Nanobody variants against a Streptomyces platensis acyl carrier protein

A histidine, the only one in the target sequence, marked the site on this acyl carrier protein from Streptomyces platensis, beside a largely helical surface of acidic and nonpolar side chains. The binder was a 125-residue nanobody. Every structure and every verdict on binding came from computation, not measurement.

Target sequence: MAAVLTIDDLLRVLAECAGETAGADPSGDDAHRTFEEMGYDSLVLLETNARLKQDFGIDIPDEADGAKTPADLLTLANATTVGVA

Starting nanobody: QVQLVESGGGSVQAGGSLRLSCAASGKTSDLHLMGWFRQAPGKEREGVAALIIGSDIKYYADSVKGRFTVSLDNAKNTVYLQMNSLKPEDTALYYCAAIDKDSVTTSPPLEFNYWGQGTQVTVSA

This is the structural model for those sequences.
């Protein structure tokens, strides 16, 4: 089965790429905060996308350039795995 | 709860255009994603296009890129699918679907909570 990205894994990777201490226990509300509100800049997001490809095999589509929240990114990351039903 | 109602389906000749509408009602402020799926007889349902509501990010299946456009009218909570340059292989029952904000983080990925009843699109050669 192809790996499926969870919100918990995504939030962990984002925090790690931002240099934050592991062990934050994200809630669903964190998933809908903007990256700006979380203090994450474009370098964090670029590194996150690279990490998702390397560690999870997920190719983030170009549409993700508009992502404002972790939920946006989660949706787009999993879009390529949901097209087969 | 959210209810989705599709309209705008019909019959056209190849090369023609149709615009589908999906009106959402109920707790629409809870929605994260709205999209269009289609299913032809004897085939699996497939995603066609989707729009993330808060960010207005649009995603299209490769088979429809350049021909179909999804858009949102925020004031009416209505998502449109403009279908141009239609081909016979676009013939299908088209469904509107949506995911709310709670489900996008707690359910299996991209498992849509809300479905319309569908509107038929028929494209003759």
């Amino acid at each position: 089965m192809a790996a499926v990205l969870t919100i918990d894994d995504l939030l962990r990777v984002l925090a790690e790429c931002a240099g934050e201490t592991a062990g934050a226990d994200p809630s669903g509300d964190d998933a809908h905060r903007t990256f700006e509100e979380m203090g994450y800049d474009s370098l964090v997001l670029l590194e996150t996308n690279a990490r998702l490809k390397q560690d999870f095999g997920i190719d983030i589509p170009d549409e993700a350039d508009g992502a404002k929240t972790p939920a946006d990114l989660l949706t787009l990351a999993n879009a390529t795995t949901v097209g087969v039903a | 709860q959210v209810q989705l109602v599709e309209s705008g389906g019909g019959s056209v000749q190849a090369g023609g255009s149709l615009r589908l509408s999906c009106a959402a009602s109920g707790k629409t402020s809870d929605l994260h994603l709205m999209g269009w799926f289609r299913q032809a007889p004897g085939k699996e349902r497939e995603g066609v296009a989707a729009l993330i509501i808060g960010s207005d990010i649009k995603y299209y299946a490769d088979s429809v890129k350049g021909r179909f456009t999804v858009s949102l009218d925020n004031a009416k909570n209505t998502v449109y699918l403009q279908m141009n340059s239609l081909k016979p292989e676009d013939t299908a029952l088209y469904y509107c679907a949506a995911i709310d904000k709670d489900s996008v983080t707690t359910s299996p990925p991209l498992e849509f909570n809300y479905w319309g009843q569908g509107t038929q699109v028929t494209v003759s050669a």

Numbering ran sequentially along each chain, not by an antibody scheme. Both chains had a His32. At the start, the target's His32 met Lys101 of the binder's CDR3 loop, while the binder's His32, in CDR1, hydrogen-bonded to target Thr75. CDR2 lay across target Glu63 to Leu76. All mutations were in the binder, and each variant was built on and compared with the running best, initially the starting nanobody.

1. With asparagine in place of Ser55 and glutamate in place of Lys101, computed binding went down sharply. In CDR2, Ser55 had touched target Lys68 and hydrogen-bonded to Asp72, while Lys101 had held the target's His32 through packing and a backbone hydrogen bond. No reliable pose emerged. Reversing a charge near an acidic surface may have contributed.

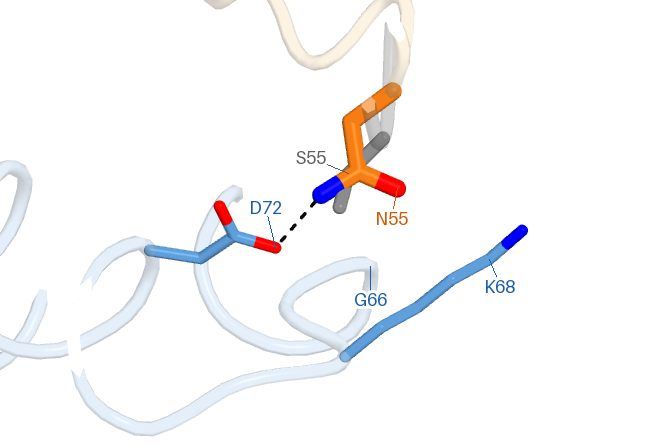
Asparagine in place of binder Ser55 near target Gly66, Lys68 and Asp72, with the old side chain gray, the new one orange and target residues blue. Throughout, dashed lines are the polar contacts of just the one model drawn; some don't hold up in repeat predictions, and the text doesn't count them.

2. Glutamate in place of Asp102 and tyrosine in place of Thr105, both in CDR3, were predicted to improve binding. Thr105 had rested on target Ile7, whereas the tyrosine lay against Ala31 and hydrogen-bonded to its backbone and to Asp30. A long ring with a polar tip plausibly suited this patch. Position 102 made no lasting contact either way, but the mutations were not tested apart, and the pose shifted. Both were carried into the new running best.

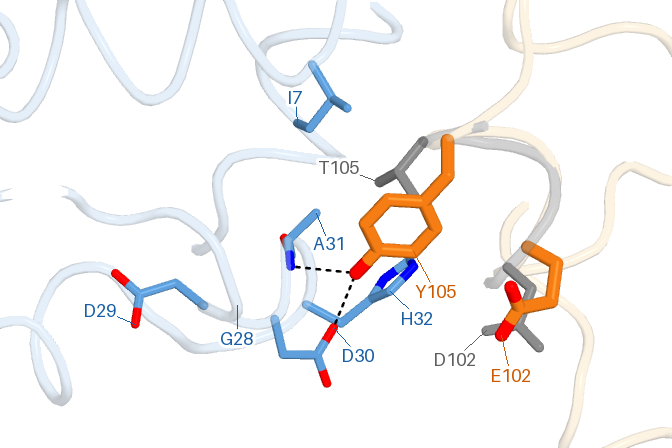
Tyrosine in place of binder Thr105 and glutamate in place of Asp102, with target Ile7, Asp30, Ala31 and His32.

3. Leucine in place of Ile52 and alanine in place of Leu110 were computed to be strongly unfavorable. Leu52 kept isoleucine's contacts with target Asp72 and Thr75 and added Leu76. Ala110, in CDR3, lost leucine's hold on target Leu74 and Thr75, so reduced nonpolar packing was a plausible cause.

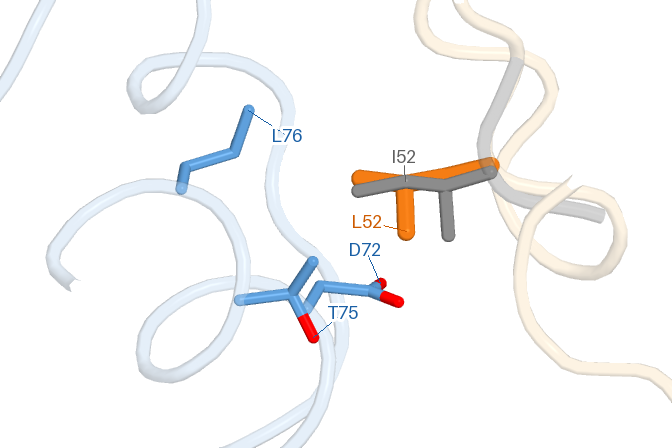
Leucine in place of binder Ile52, beside target Asp72, Thr75 and Leu76.

4. Arginine in place of Ile52, leucine in place of Glu111 and tyrosine in place of Phe112 sent computed binding far down. Of the original residues, only Ile52 had steadily touched the target, at Asp72 and Thr75. A long charged chain might have fitted poorly there, but the variant gave no dependable pose to inspect.

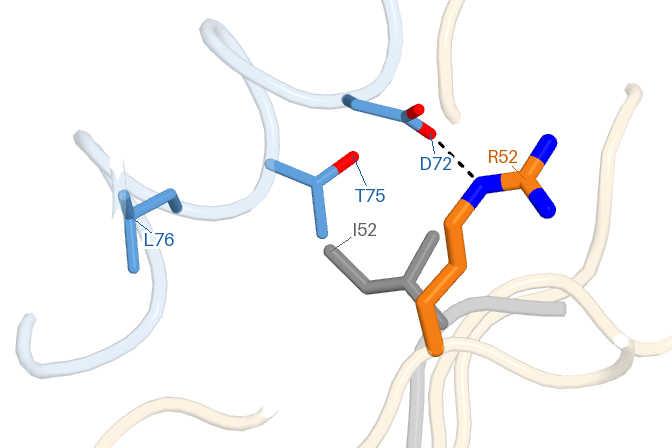
Arginine in place of binder Ile52, with target Asp72, Thr75 and Leu76.

5. Glutamate in place of Ser55, proline in place of Tyr105 and alanine in place of Pro108 were predicted to impair binding severely. The complex could not be modelled with confidence. Glutamate may have been repelled by target Asp72, serine's former partner, and proline could not donate tyrosine's hydrogen bonds. Pro108 had made no stable contact.

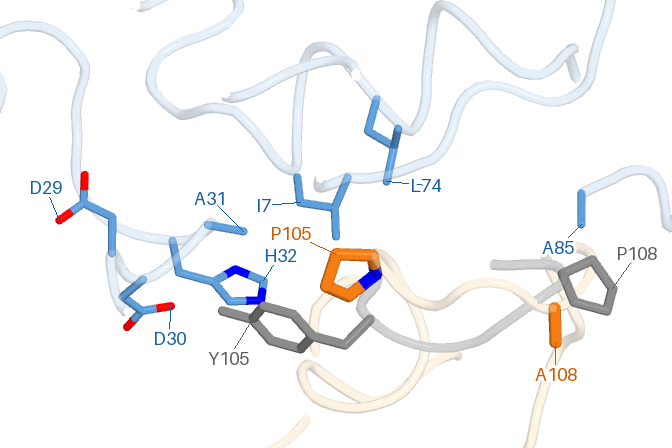
Proline in place of binder Tyr105 and alanine in place of Pro108, overlaid on the earlier pose near target Ile7, Asp30, Ala31 and His32.

6. With proline in place of Lys58, asparagine in place of Ser107 and aspartate in place of Asn113, computed binding went up. Their own contacts did not explain it: position 58 grazed target Glu63 before and after, Asn107 brushed Thr6, and position 113 stayed out of steady contact. Elsewhere, binder Leu33 regained target Thr75, Ile52 regained Leu76 and Tyr59 reached Pro61, suggesting an indirect effect on loop seating. All three mutations joined the running best, in which Tyr105 now bonded to the backbone of target Gly28.

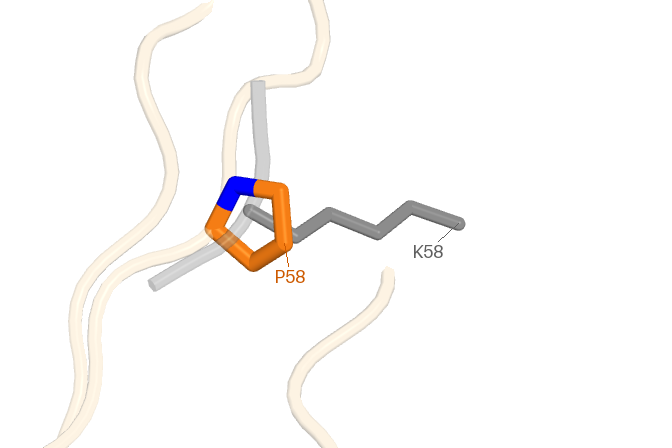
Proline in place of binder Lys58, with no target residue near enough to draw.

7. Isoleucine in place of Leu33, glutamine in place of Tyr59 and glutamine in place of Tyr105 produced a large fall in computed binding. The pose moved, though Ile33 still touched target Thr75. In CDR2, Tyr59 had spanned target Pro61, Glu63, Leu76, Ala79, Val84 and Ala85; glutamine kept only Leu76, adding Val82 and a hydrogen bond to Thr81. Gln105 retained target Gly28 but left Ala31 and His32. Flexible amides seemed poor substitutes for broad rings.

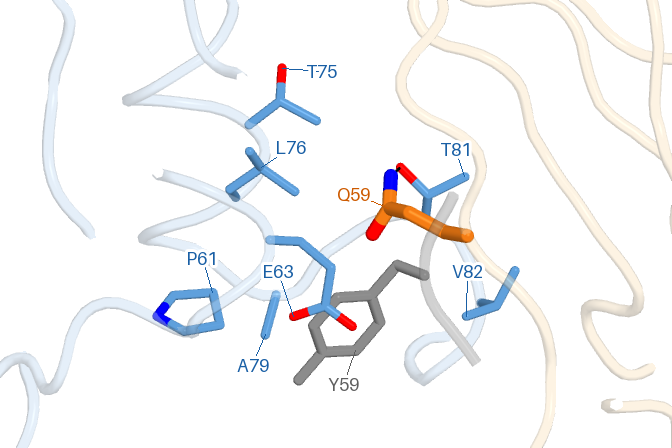
Glutamine in place of binder Tyr59, among target Pro61, Glu63, Leu76, Thr81 and Val82.

8. Tyrosine in place of Val104 and histidine in place of Leu110 were computed to be highly unfavorable. Valine had touched the target's His32, while Tyr104 reached Ala71, Leu74 and Thr75, hydrogen-bonding to the last. His110 kept target Val82 but gave up Leu74 and Thr75. The tyrosine may have intruded on a surface better served by leucine.

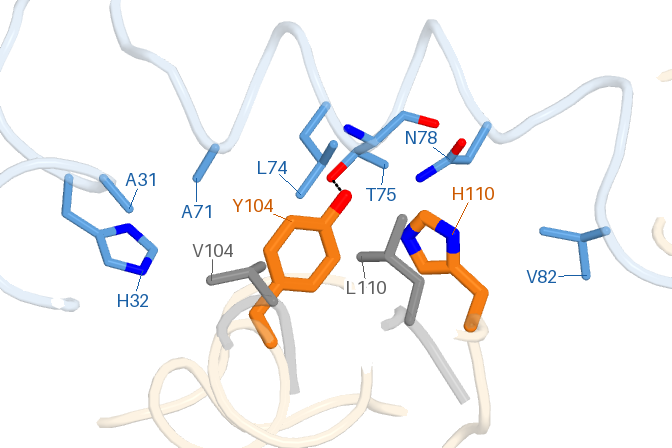
Tyrosine in place of binder Val104 and histidine in place of Leu110, near target Ala71, Leu74, Thr75 and Val82.

9. Computed binding dropped steeply with phenylalanine in place of His32, tryptophan in place of Ile52 and tyrosine in place of Pro108. Phe32 packed on target His32, Ala71 and Thr75 but lacked histidine's hydrogen bond to Thr75. Trp52 supplied one while keeping isoleucine's partners, and Tyr108 reached target Val4. However, binder Leu33 lost target Thr75 and Tyr59 lost Pro61 and Ala79, so the added bulk may have displaced neighbors.

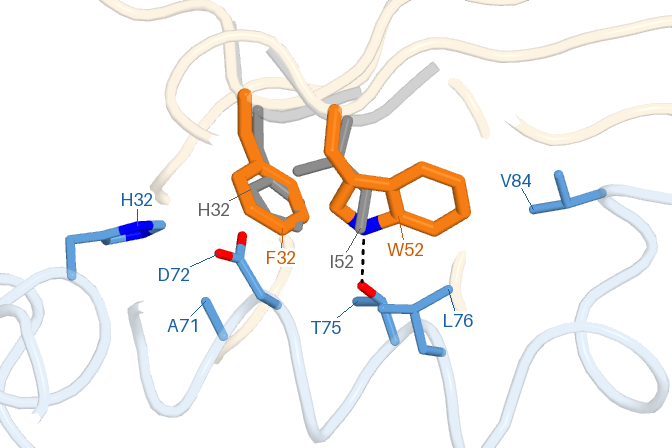
Phenylalanine in place of binder His32 and tryptophan in place of Ile52, around target Ala71, Asp72, Thr75 and Leu76.

10. Leucine in place of Ile57 and tryptophan in place of Tyr105 were predicted to impair binding greatly. Leu57, in CDR2, stayed on target Gly66, Ala67 and Asp72 but lost Glu63 and Leu76. Trp105 kept tyrosine's packing and added target Ile7, without the bond to Gly28. Exact shape and a hydroxyl may have mattered more than hydrophobicity.

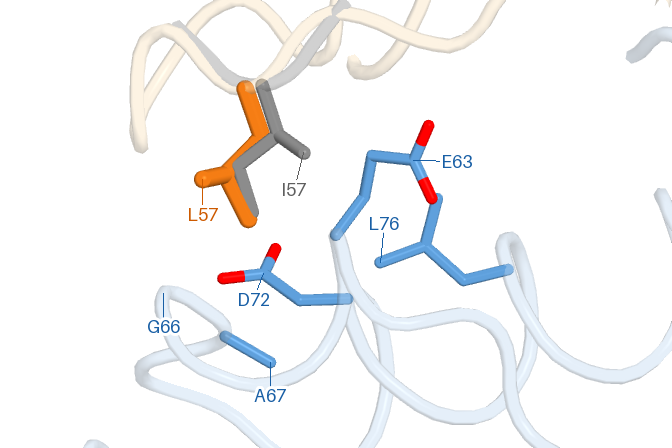
Leucine in place of binder Ile57, against target Glu63, Gly66, Ala67, Asp72 and Leu76.

11. Valine in place of His32 and histidine in place of Tyr105 took computed binding down a long way. No trustworthy pose was found. Valine's side chain could not hydrogen-bond to target Thr75 as histidine had, and the shorter ring at 105 may have fallen short of Gly28.

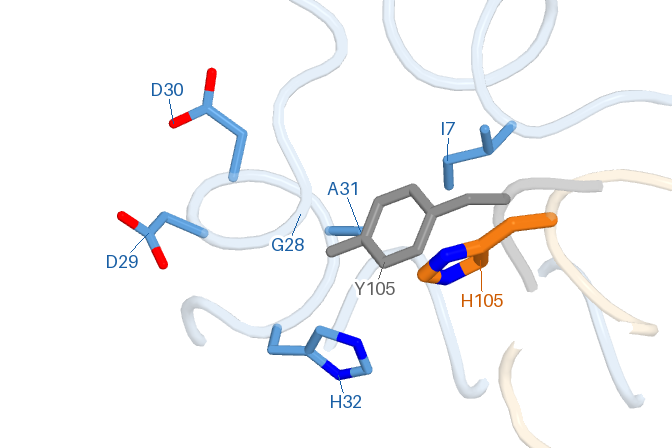
Histidine in place of binder Tyr105, near target Gly28, Ala31 and His32.

12. Histidine in place of Tyr59 and phenylalanine in place of Pro109 were computed to be unfavorable. His59 hydrogen-bonded to target Glu63 and touched Ala79, but abandoned the rest of tyrosine's patch. Phe109, in CDR3, kept target Val4 and lost Leu74. The new bond apparently did not repay the lost packing.

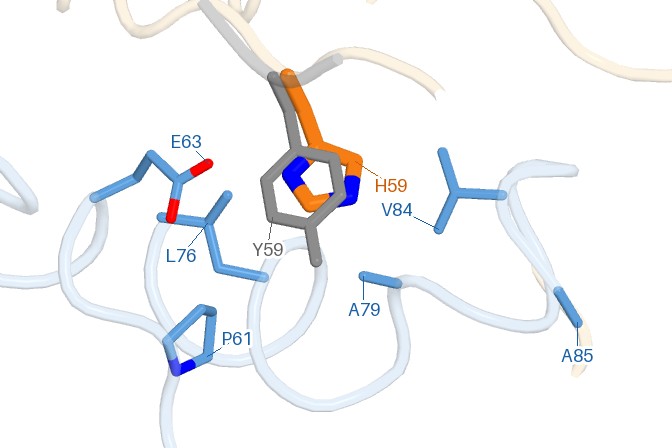
Histidine in place of binder Tyr59, with target Pro61, Glu63, Leu76 and Ala79.

13. With alanine in place of Ile52 and arginine in place of Tyr59, computed binding went down markedly. Alanine only skimmed target Asp72, leaving Thr75 and Leu76. Arginine retained just Glu63 and Leu76 and formed no salt bridge to the glutamate. Both mutations reduced nonpolar coverage, a likely reason for the decline.

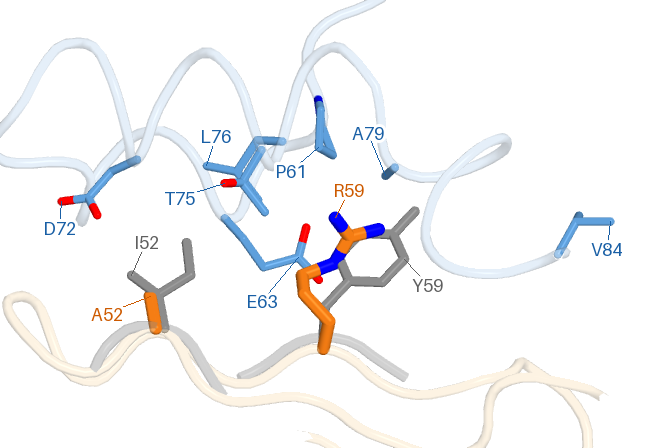
Arginine in place of binder Tyr59 and alanine in place of Ile52, near target Glu63, Asp72, Thr75 and Leu76.

14. Tyrosine in place of Val104 and asparagine in place of Tyr105 were predicted to impair binding heavily. Tyr104 again reached target Ala71, Leu74 and Thr75, while binder Pro109 and Leu110 both lost Leu74, consistent with competition for that surface. Asn105 held none of tyrosine's contacts with target Gly28, Ala31 and His32.

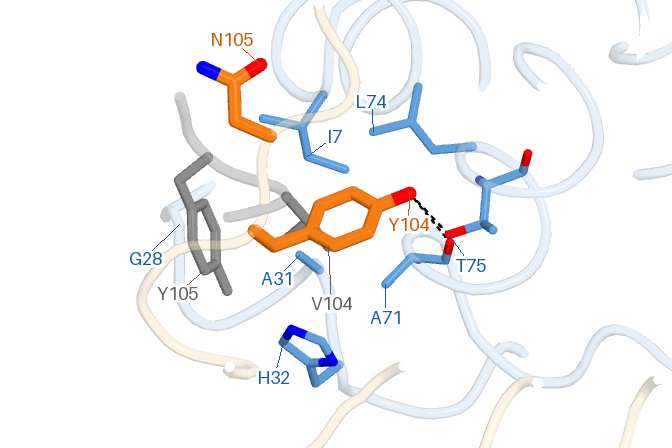
Tyrosine in place of binder Val104 and asparagine in place of Tyr105, with target Gly28, Ala31, Leu74 and Thr75.

15. Tyrosine in place of His32, threonine in place of Tyr105 and methionine in place of Phe112 lowered computed binding. Tyr32 traded histidine's hydrogen bond to target Thr75 for bonds to Asp72 and the Ala71 backbone. Thr105 touched only target Ile7, and Met112 lost phenylalanine's contact with Val82. The CDR3 losses may have outweighed the new bonds.

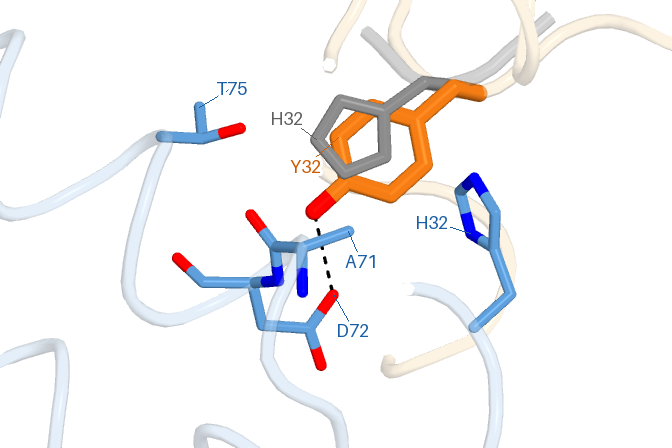
Tyrosine in place of binder His32, beside target His32, Ala71, Asp72 and Thr75.

16. Glycine in place of Tyr105 and phenylalanine in place of Leu110 were computed to be unfavorable. Glycine made only glancing contact with target Ile7 and Leu74. Phe110 kept target Thr75 and Val82 and spread onto Asn78, Ala79 and Val84, but left Leu74. Its wider coverage apparently could not offset the losses, although phenylalanine was never tested alone.

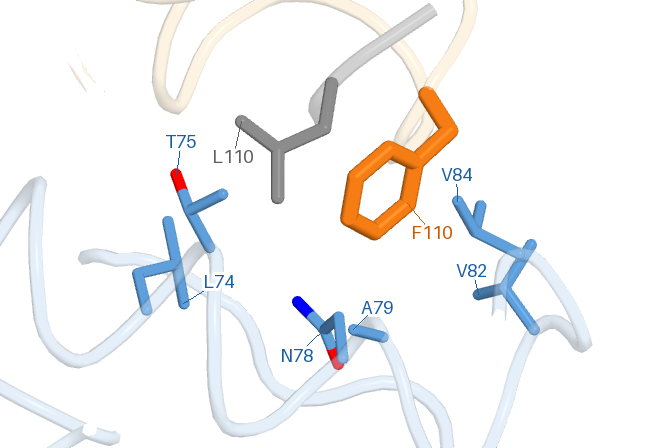
Phenylalanine in place of binder Leu110, among target Leu74, Thr75, Asn78, Ala79, Val82 and Val84.

Variant 6 was the overall best, carrying Pro58, Glu102, Tyr105, Asn107 and Asp113. Its predicted binding was far better than that of the starting nanobody, and its interface was modelled with moderate confidence.

Final nanobody: QVQLVESGGGSVQAGGSLRLSCAASGKTSDLHLMGWFRQAPGKEREGVAALIIGSDIPYYADSVKGRFTVSLDNAKNTVYLQMNSLKPEDTALYYCAAIDKESVYTNPPLEFDYWGQGTQVTVSA

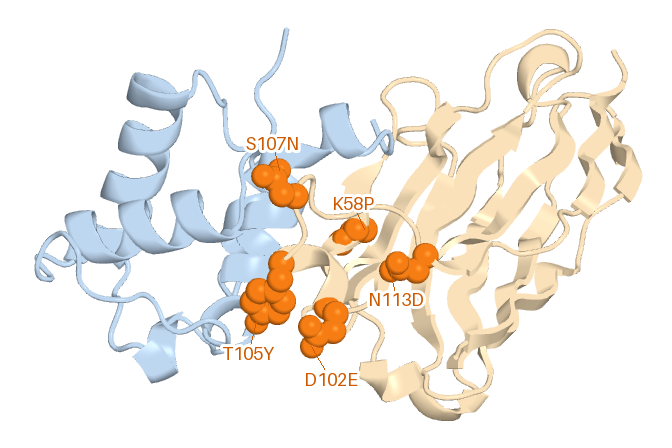
The whole final complex, with the target pale blue, the binder pale orange and the side chains that differ from the start as orange spheres.

No mutation was tested singly, so the preferences for each position were inferences. The predictions favored close packing around target Thr75 and Leu76, supported by a few hydrogen bonds. In CDR1, that meant histidine at 32 bonding to Thr75, with leucine at 33 beside it. In CDR2, it meant a small hydroxyl at 55 for target Asp72, branched isoleucines at 52 and 57, and tyrosine's broad ring at 59 over Pro61, Leu76 and Ala79. In CDR3, the predictions favored Lys101 and a compact Val104 at the target's His32, tyrosine at 105 for Gly28 and Ala31, and nonpolar Pro109, Leu110 and Phe112 across Val4, Leu74 and Val82. They argued against replacing either tyrosine, shrinking or charging position 52, adding bulk at 104, or gaining new hydrogen bonds at the cost of existing packing.